# Side-chain replacements in an antibody Fv against a bacterial RNA-binding protein

The binder covered a face of an RNA-binding protein from Bacilli, where strands carrying aromatic and charged side chains met the surrounding loops. Nothing was assayed: all structures and binding outcomes were predicted by a model.

Target: MKTHYLKIAPIFYRDVVSGKKKFEIRVNDRNFLEGDHLILHEYENGEYTGNEVEVLVTYIPDFPLPDDYVVMGIELYKEESQ

Starting Fv: VH: DVQLQESGPSLVKPSQTLSLTCSVTGDSISSGQWSWIRKFPGNRLEYMGYVRDRGSTNYNPSLKSRISITRDTSKNQYYLDLNSVTTEDTATYYCANLNKQYWGQGTLVTVSA VL: DIVLTQSPATLSVTPGNSVSLSCRASQSIDDLLHWYQQKSHESPRLLIKFASVLESGIPSRFSGSGSGTDFTLSINSVETEDFGMYFCQQIYDDNYTFGGGTKLEIK

Backbone model:
Amino acid sequence: MKTHYLKIAPIFYRDVVSGKKKFEIRVNDRNFLEGDHLILHEYENGEYTGNEVEVLVTYIPDFPLPDDYVVMGIELYKEESQ
Amino acid sequence: DVQLQESGPSLVKPSQTLSLTCSVTGDSISSGQWSWIRKFPGNRLEYMGYVRDRGSTNYNPSLKSRISITRDTSKNQYYLDLNSVTTEDTATYYCANLNKQYWGQGTLVTVSA
Amino acid sequence: DIVLTQSPATLSVTPGNSVSLSCRASQSIDDLLHWYQQKSHESPRLLIKFASVLESGIPSRFSGSGSGTDFTLSINSVETEDFGMYFCQQIYDDNYTFGGGTKLEIK
Repeated sequence: MKTHYLKIAPIFYRDVVSGKKKFEIRVNDRNFLEGDHLILHEYENGEYTGNEVEVLVTYIPDFPLPDDYVVMGIELYKEESQ
Repeated sequence: DVQLQESGPSLVKPSQTLSLTCSVTGDSISSGQWSWIRKFPGNRLEYMGYVRDRGSTNYNPSLKSRISITRDTSKNQYYLDLNSVTTEDTATYYCANLNKQYWGQGTLVTVSA
Repeated sequence: DIVLTQSPATLSVTPGNSVSLSCRASQSIDDLLHWYQQKSHESPRLLIKFASVLESGIPSRFSGSGSGTDFTLSINSVETEDFGMYFCQQIYDDNYTFGGGTKLEIK
């Protein structure tokens, strides 16, 4: 189980935070696996905005995509309850 | 007002296990990545690994089966165990949360016969 | 494993002059590189995030650049409080390895 840092555009950032966007499509340059964590850093016009959100990779379909892309099902990560 | 404090022995004999505690106040260790980093005499830093939510860990491959990082959320403490130490494990050991940039002050551990 | 090679190992500079420190990664890590300063008897201090983003509270004479494999930390008009060790760190892989460090010392 690994943690990966990724950039995300503001419109998609908002949709992930709201729970509307439940997937990510990325070049699989990290060998993403189910159970991995993604830290999505909001990035616009060559700059980090300072906003970030953590998501859990819940599902990776066994479906080949061109150019080594992968589809990842995601859900907002909820911190461990005290 | 978050504080990290390393504690444990300052002298360990070769072949023994080096065991350290990081005590955290002002924030909960129940979430996020809680790391150990060490600084060798010659000022080289080495990332050792982290423990996170549900006790999940990731370790520096160079430390392989010698390292164990565990936590006790009820005490708000996390721990380093480094087995089978040699004099090359002499270093200042830091506990840290890199995402939030919390650092302990570091504790020197000398491995010597 | 991702190896970060810092150069030079030691850099001597007269206060007021500018310097650049190099960090090279053994593979592309995008901009997922941080820079730290560590002075004697202190814990490491984050200076630059994501290759180029200045951490809050860090003087503007510090700057970072690079992406992929080659990264540079620049200090414009070095001050006496800037002497110490400088480390790069990659966060591309969550074995957050450090470079070997550059010692910045007074000439």

HC and LC mark the binder's heavy and light chains, numbered sequentially rather than by an antibody scheme. Residues without a chain label belong to the target.

## Step 1: HC S31N + Q33A + D53S, LC I91L

This variant was predicted to lower affinity relative to the start. HC N31 stayed against E79 without serine's hydrogen bond, and HC A33 lost the bond to T3. HC S53 still bonded to Y77, and LC L91 still lay against Y5. The lost polar contacts may explain the drop.

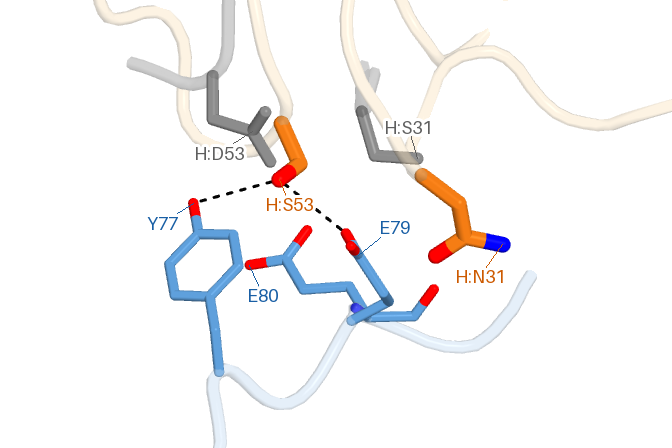
HC D53S + S31N near Y77, E79 and E80, with old side chains gray, new ones orange and target residues blue. Only one of the repeated predictions is pictured each time, with dashes for its possible hydrogen bonds; the text goes by what most predictions agree on, which may be fewer bonds.

## Step 2: HC S31R, LC L32F + Y92D

Computed against the start, still the current lead, the outcome was strongly negative. LC F32 reached L6 as well as Y5, but HC R31 lost the hydrogen bond to E79. LC D92, in CDR-L3, gained a salt bridge to R30 while giving up tyrosine's packing there and its bond to the D29 backbone, possibly a poor exchange.

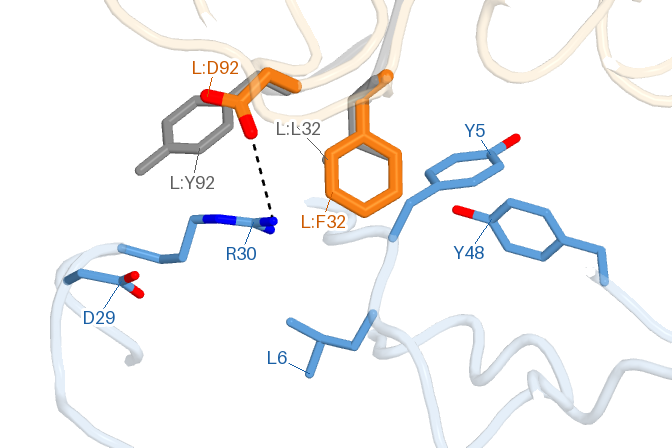
LC L32F + Y92D near Y5, L6, D29 and R30.

## Step 3: HC N99R, LC I91L + Y92R

Predicted binding showed a gain, and this variant became the current lead. In CDR-H3, HC N99 had only grazed Y5 and E52, whereas arginine lay against I39 and formed salt bridges with E52 and E54. LC R92 kept the D29 backbone bond and packed against R30 despite their like charges, while LC L91 stayed on Y5. Reaching the acidic pair was the likeliest benefit, though it was not isolated.

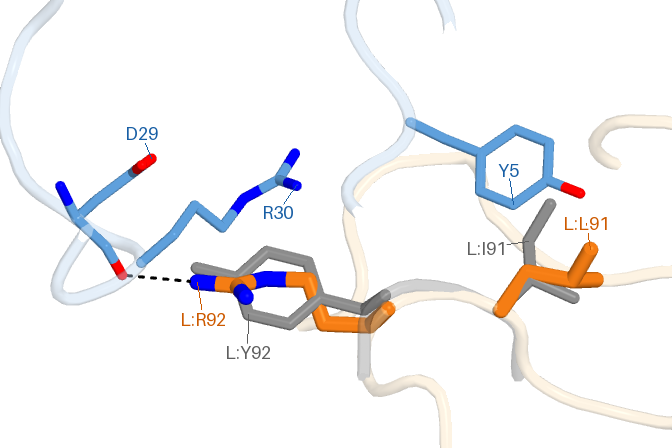
LC Y92R + I91L near Y5, D29 and R30.

## Step 4: HC S31V + G32I, LC R92L

The model placed this variant below the current lead. HC V31 kept contact with Y77 and E79, and HC I32 added a backbone hydrogen bond to Y77. LC L92 still rested on R30, but its nonpolar side chain could not bond to D29, a plausible cost.

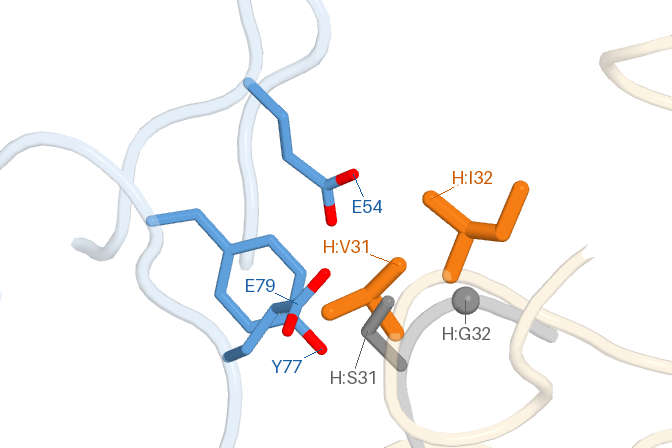
HC S31V + G32I near E54, Y77 and E79.

## Step 5: HC S30Y, LC R92S + Y96G

These replacements were predicted to weaken binding. HC Y30 spread over E80, S81 and Q82 at the target's C-terminus. However, the short LC S92 lost the D29 bond and hardly reached R30, and LC G96 gave up faint contacts with T3 and Y5. The added surface apparently did not compensate.

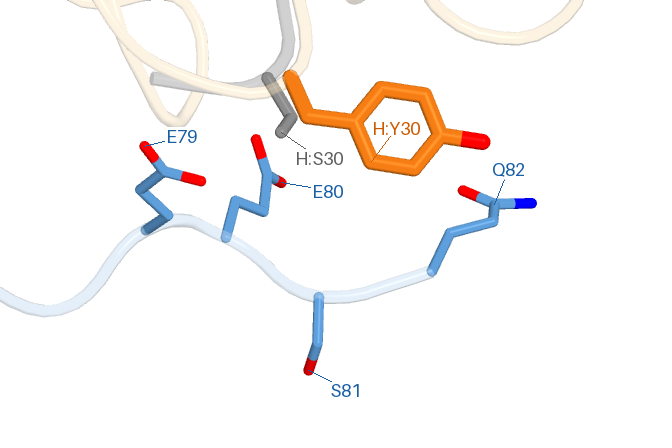
HC S30Y near E79, E80, S81 and Q82.

## Step 6: LC R92D

Computed against the current lead, this single replacement was negative for binding. Aspartate turned a like-charge pairing with R30 into a salt bridge, yet lost both the packing on R30 and the D29 backbone bond. Reach and hydrogen-bond donation therefore seemed to matter more here than complementary charge.

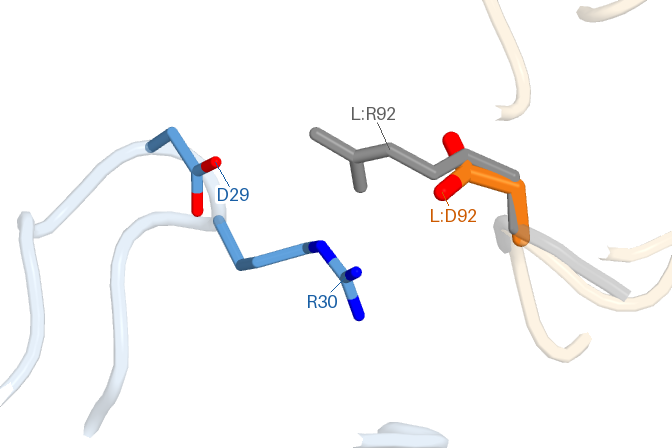
LC R92D near D29 and R30.

## Step 7: HC S28R + R99P, LC D31S + R92H

The predicted result was a large loss. HC P99 gave up I39 and both salt bridges, and LC S31 lost aspartate's contacts with K7 and Y48. LC H92 held R30 but not D29, while HC R28 merely brushed Q82. Removing charge pairs from both chains probably drove the decline.

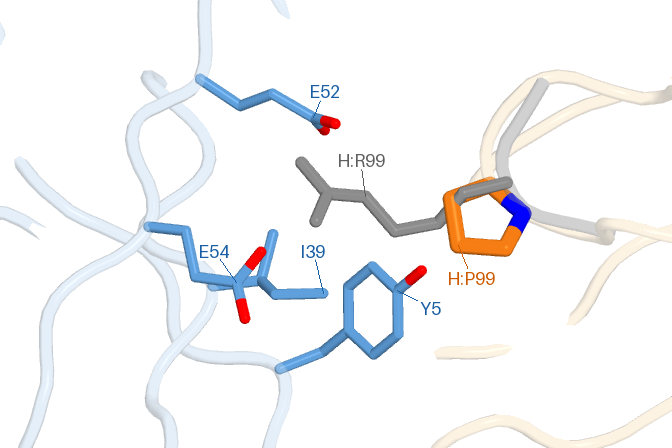
HC R99P near Y5, I39, E52 and E54.

## Step 8: HC R52Y + D53S, LC L91I

Modelling placed this variant below the current lead. In CDR-H2, HC Y52 kept M1 and H37 and added Y77, but lost the T3 bond and traded the E54 salt bridge for a hydrogen bond. HC S53 bonded to Y77 without packing on it, and LC I91 stayed on Y5. A neutral ring may have suited E54 less well than arginine.

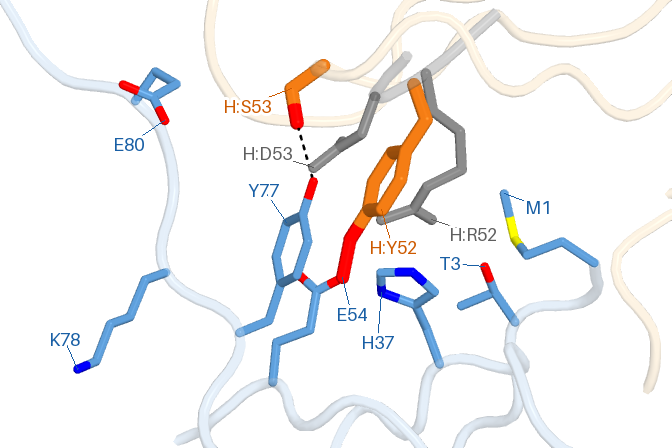
HC R52Y + D53S near M1, T3, H37, E54 and Y77.

## Step 9: HC S28G

This replacement was predicted to preserve affinity and was not carried forward. Neither serine nor glycine made lasting contact with the target, consistent with a position outside the interface.

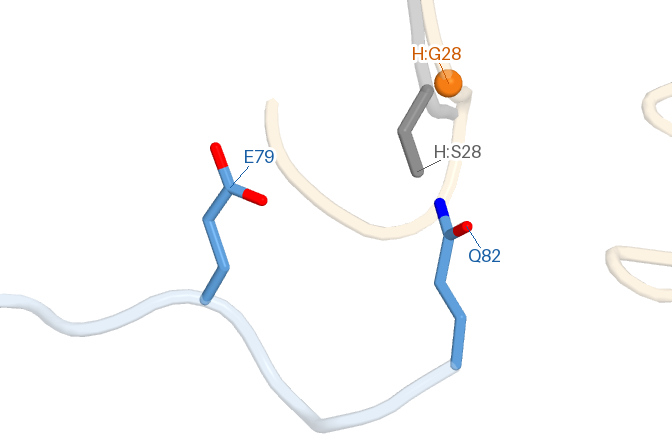
HC S28G, with E79 and Q82 drawn.

## Step 10: HC S31R + Y50L, LC V53F

The computed outcome was negative for binding. HC R31 bonded to the K78 backbone but left Y77, and HC L50 lost light contacts with the target's N-terminus. LC F53 extended from Y48 to T49 and G50, while LC D31 shifted from Y48 to Y43 and LC R92 lost D29. The bulkier residues may have disturbed neighboring contacts.

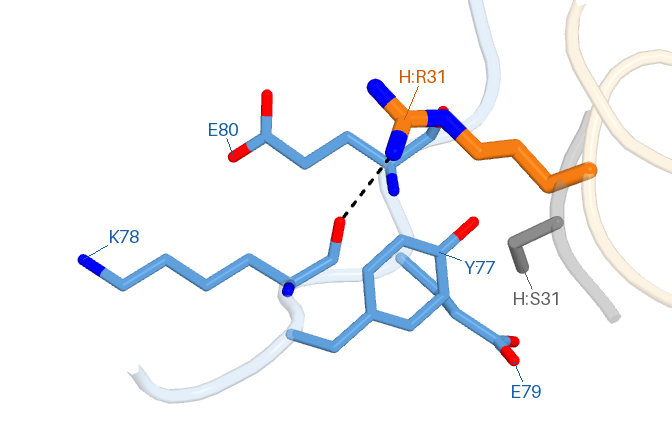
HC S31R near Y77, K78, E79 and E80.

## Step 11: HC S28E, LC F50M + D93K

Predicted binding suffered a large loss. LC K93 could not replace aspartate's salt bridge to K2. LC M50 touched Y5, H41 and Y48 just as phenylalanine had, and HC E28 made no steady contact. Elsewhere, HC Q33 and HC R52 lost their bonds to T3. Charge reversal beside K2 was one likely cause, though the contacts could not apportion the loss.

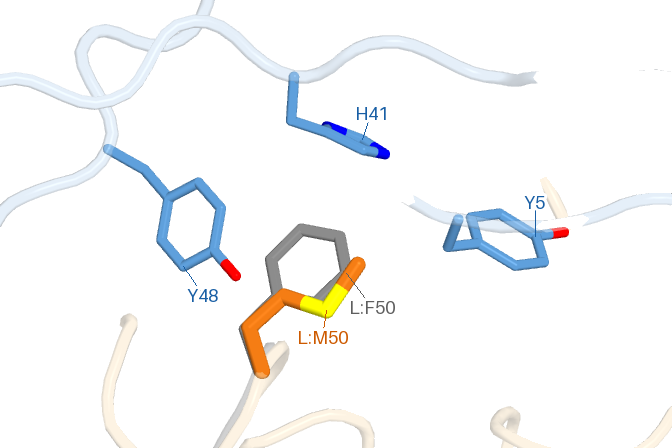
LC F50M near Y5, H41 and Y48.

## Step 12: HC Q33E

The model placed this variant above the current lead, and it was carried forward. In CDR-H1, glutamate kept glutamine's hydrogen bond to T3 and also packed against it. A carboxylate may accept the threonine hydroxyl's bond more strongly than an amide does.

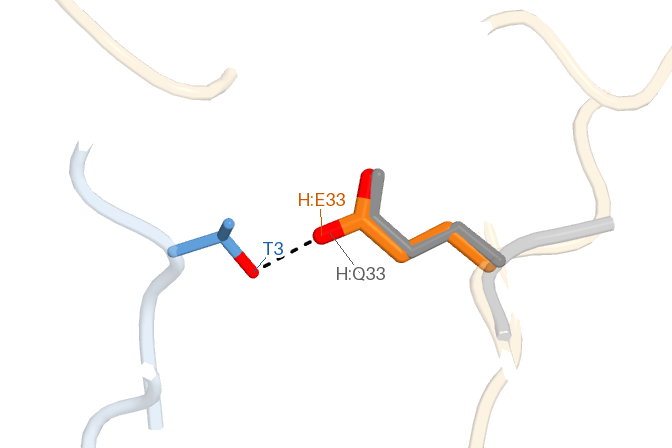
HC Q33E beside T3.

## Step 13: HC S30T + S31L + G55E + K100S

These replacements were predicted to enhance affinity, and all four entered the current lead. HC T30 gained a hydrogen bond to E79, and HC L31 added K78 to serine's contacts with Y77 and E79. HC positions 55 and 100 stayed clear of the target, while HC R99 settled against Y5. A closer fit to the Y77–E79 loop was plausible, but no replacement was isolated.

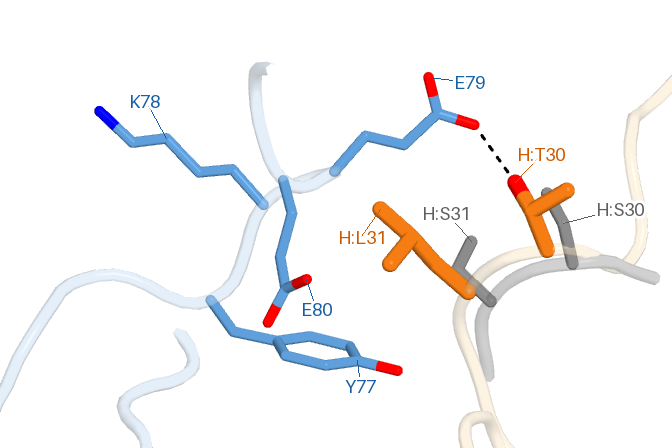
HC S31L + S30T near Y77, K78, E79 and E80.

## Step 14: HC L31I + R99G, LC F50K

Computed against the current lead, the outcome was strongly negative. The complex could not be modelled reliably, so new contacts were unknown. Glycine removed the arginine that had bridged E52 and E54, and lysine replaced the ring against Y5, H41 and Y48. Either could have outweighed the subtler change in branching at HC 31.

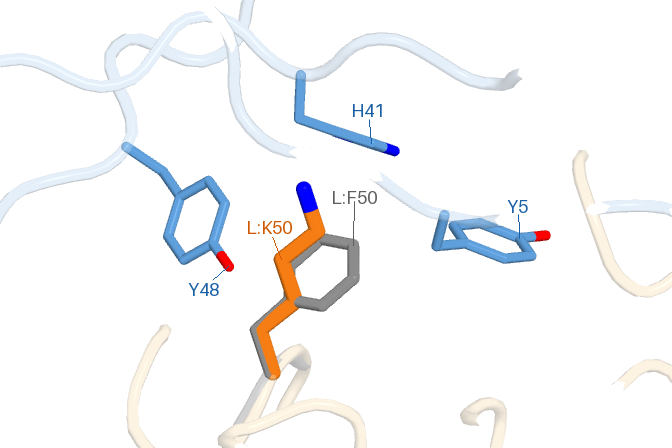
LC F50K near Y5, H41 and Y48, overlaid on the earlier design's pose.

## Step 15: HC Y50L, LC D31W + F50A

Predicted binding fell sharply, and the binder's placement was uncertain. Tryptophan could not supply LC D31's salt bridge to K7, and alanine was probably too small to cover LC F50's aromatic patch. HC Y50 had only skimmed the N-terminus.

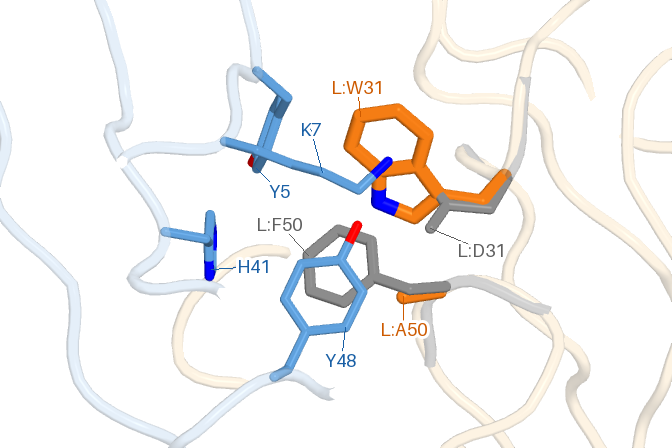
LC D31W + F50A near Y5, K7, H41 and Y48, overlaid on the earlier design's pose.

## Step 16: HC Y50L + R52I, LC D31L + Y96F

The model placed this variant far below the current lead, again without a trustworthy pose. Nonpolar residues replaced HC R52, which had bonded to T3, H37, Y77 and E54, and LC D31, the partner of K7. Those losses probably mattered more than the leucine at HC 50 or the hydroxyl removed from LC Y96, which had lain against Y5.

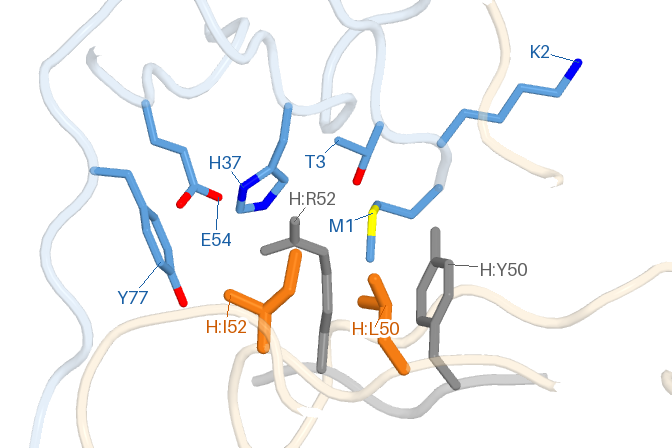
HC R52I + Y50L near M1, K2, T3, H37, E54 and Y77.

## The resulting design

The best design came from step 13 and carried HC S30T + S31L + Q33E + G55E + N99R + K100S and LC I91L + Y92R. Its predicted binding was far better than the start's, and its interface was modelled with confidence.

Final Fv: VH: DVQLQESGPSLVKPSQTLSLTCSVTGDSITLGEWSWIRKFPGNRLEYMGYVRDRESTNYNPSLKSRISITRDTSKNQYYLDLNSVTTEDTATYYCANLRSQYWGQGTLVTVSA VL: DIVLTQSPATLSVTPGNSVSLSCRASQSIDDLLHWYQQKSHESPRLLIKFASVLESGIPSRFSGSGSGTDFTLSINSVETEDFGMYFCQQLRDDNYTFGGGTKLEIK

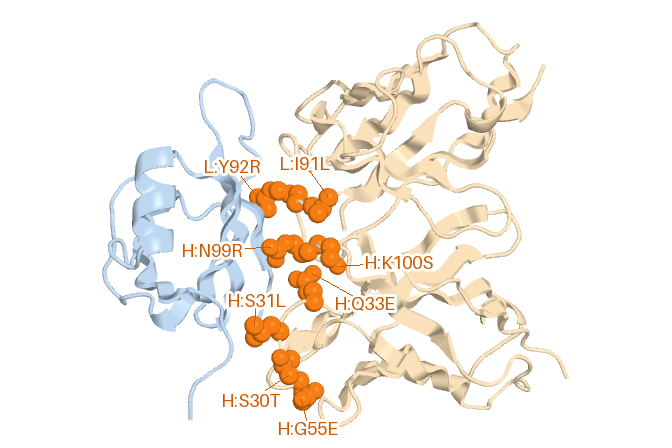
The final complex, with the target pale blue, the binder pale orange and side chains that differ from the start as orange spheres.

## What the target wants from a binder

The predictions favored arginines at HC 52 and HC 99 facing the acidic strand of E52 and E54, with aspartates at LC 31 for K7 and at LC 93 and 94 for K2. Around Y5, the favored design placed hydrophobic or aromatic side chains at LC 32, 50, 91 and 96, with LC F50 also covering H41 and Y48. On the Y77–E79 loop it used HC T30, L31 and D53. Much of this rested on combined replacements.

Single replacements gave the clearest predicted preferences: glutamate over glutamine at HC 33 for T3, and arginine over aspartate at LC 92, where a long hydrogen-bond donor could lie along R30 and reach the D29 backbone. The predictions argued against stripping the paired charges, shrinking or charging LC F50, and trading existing packing and hydrogen bonds for a new salt bridge or more peripheral surface.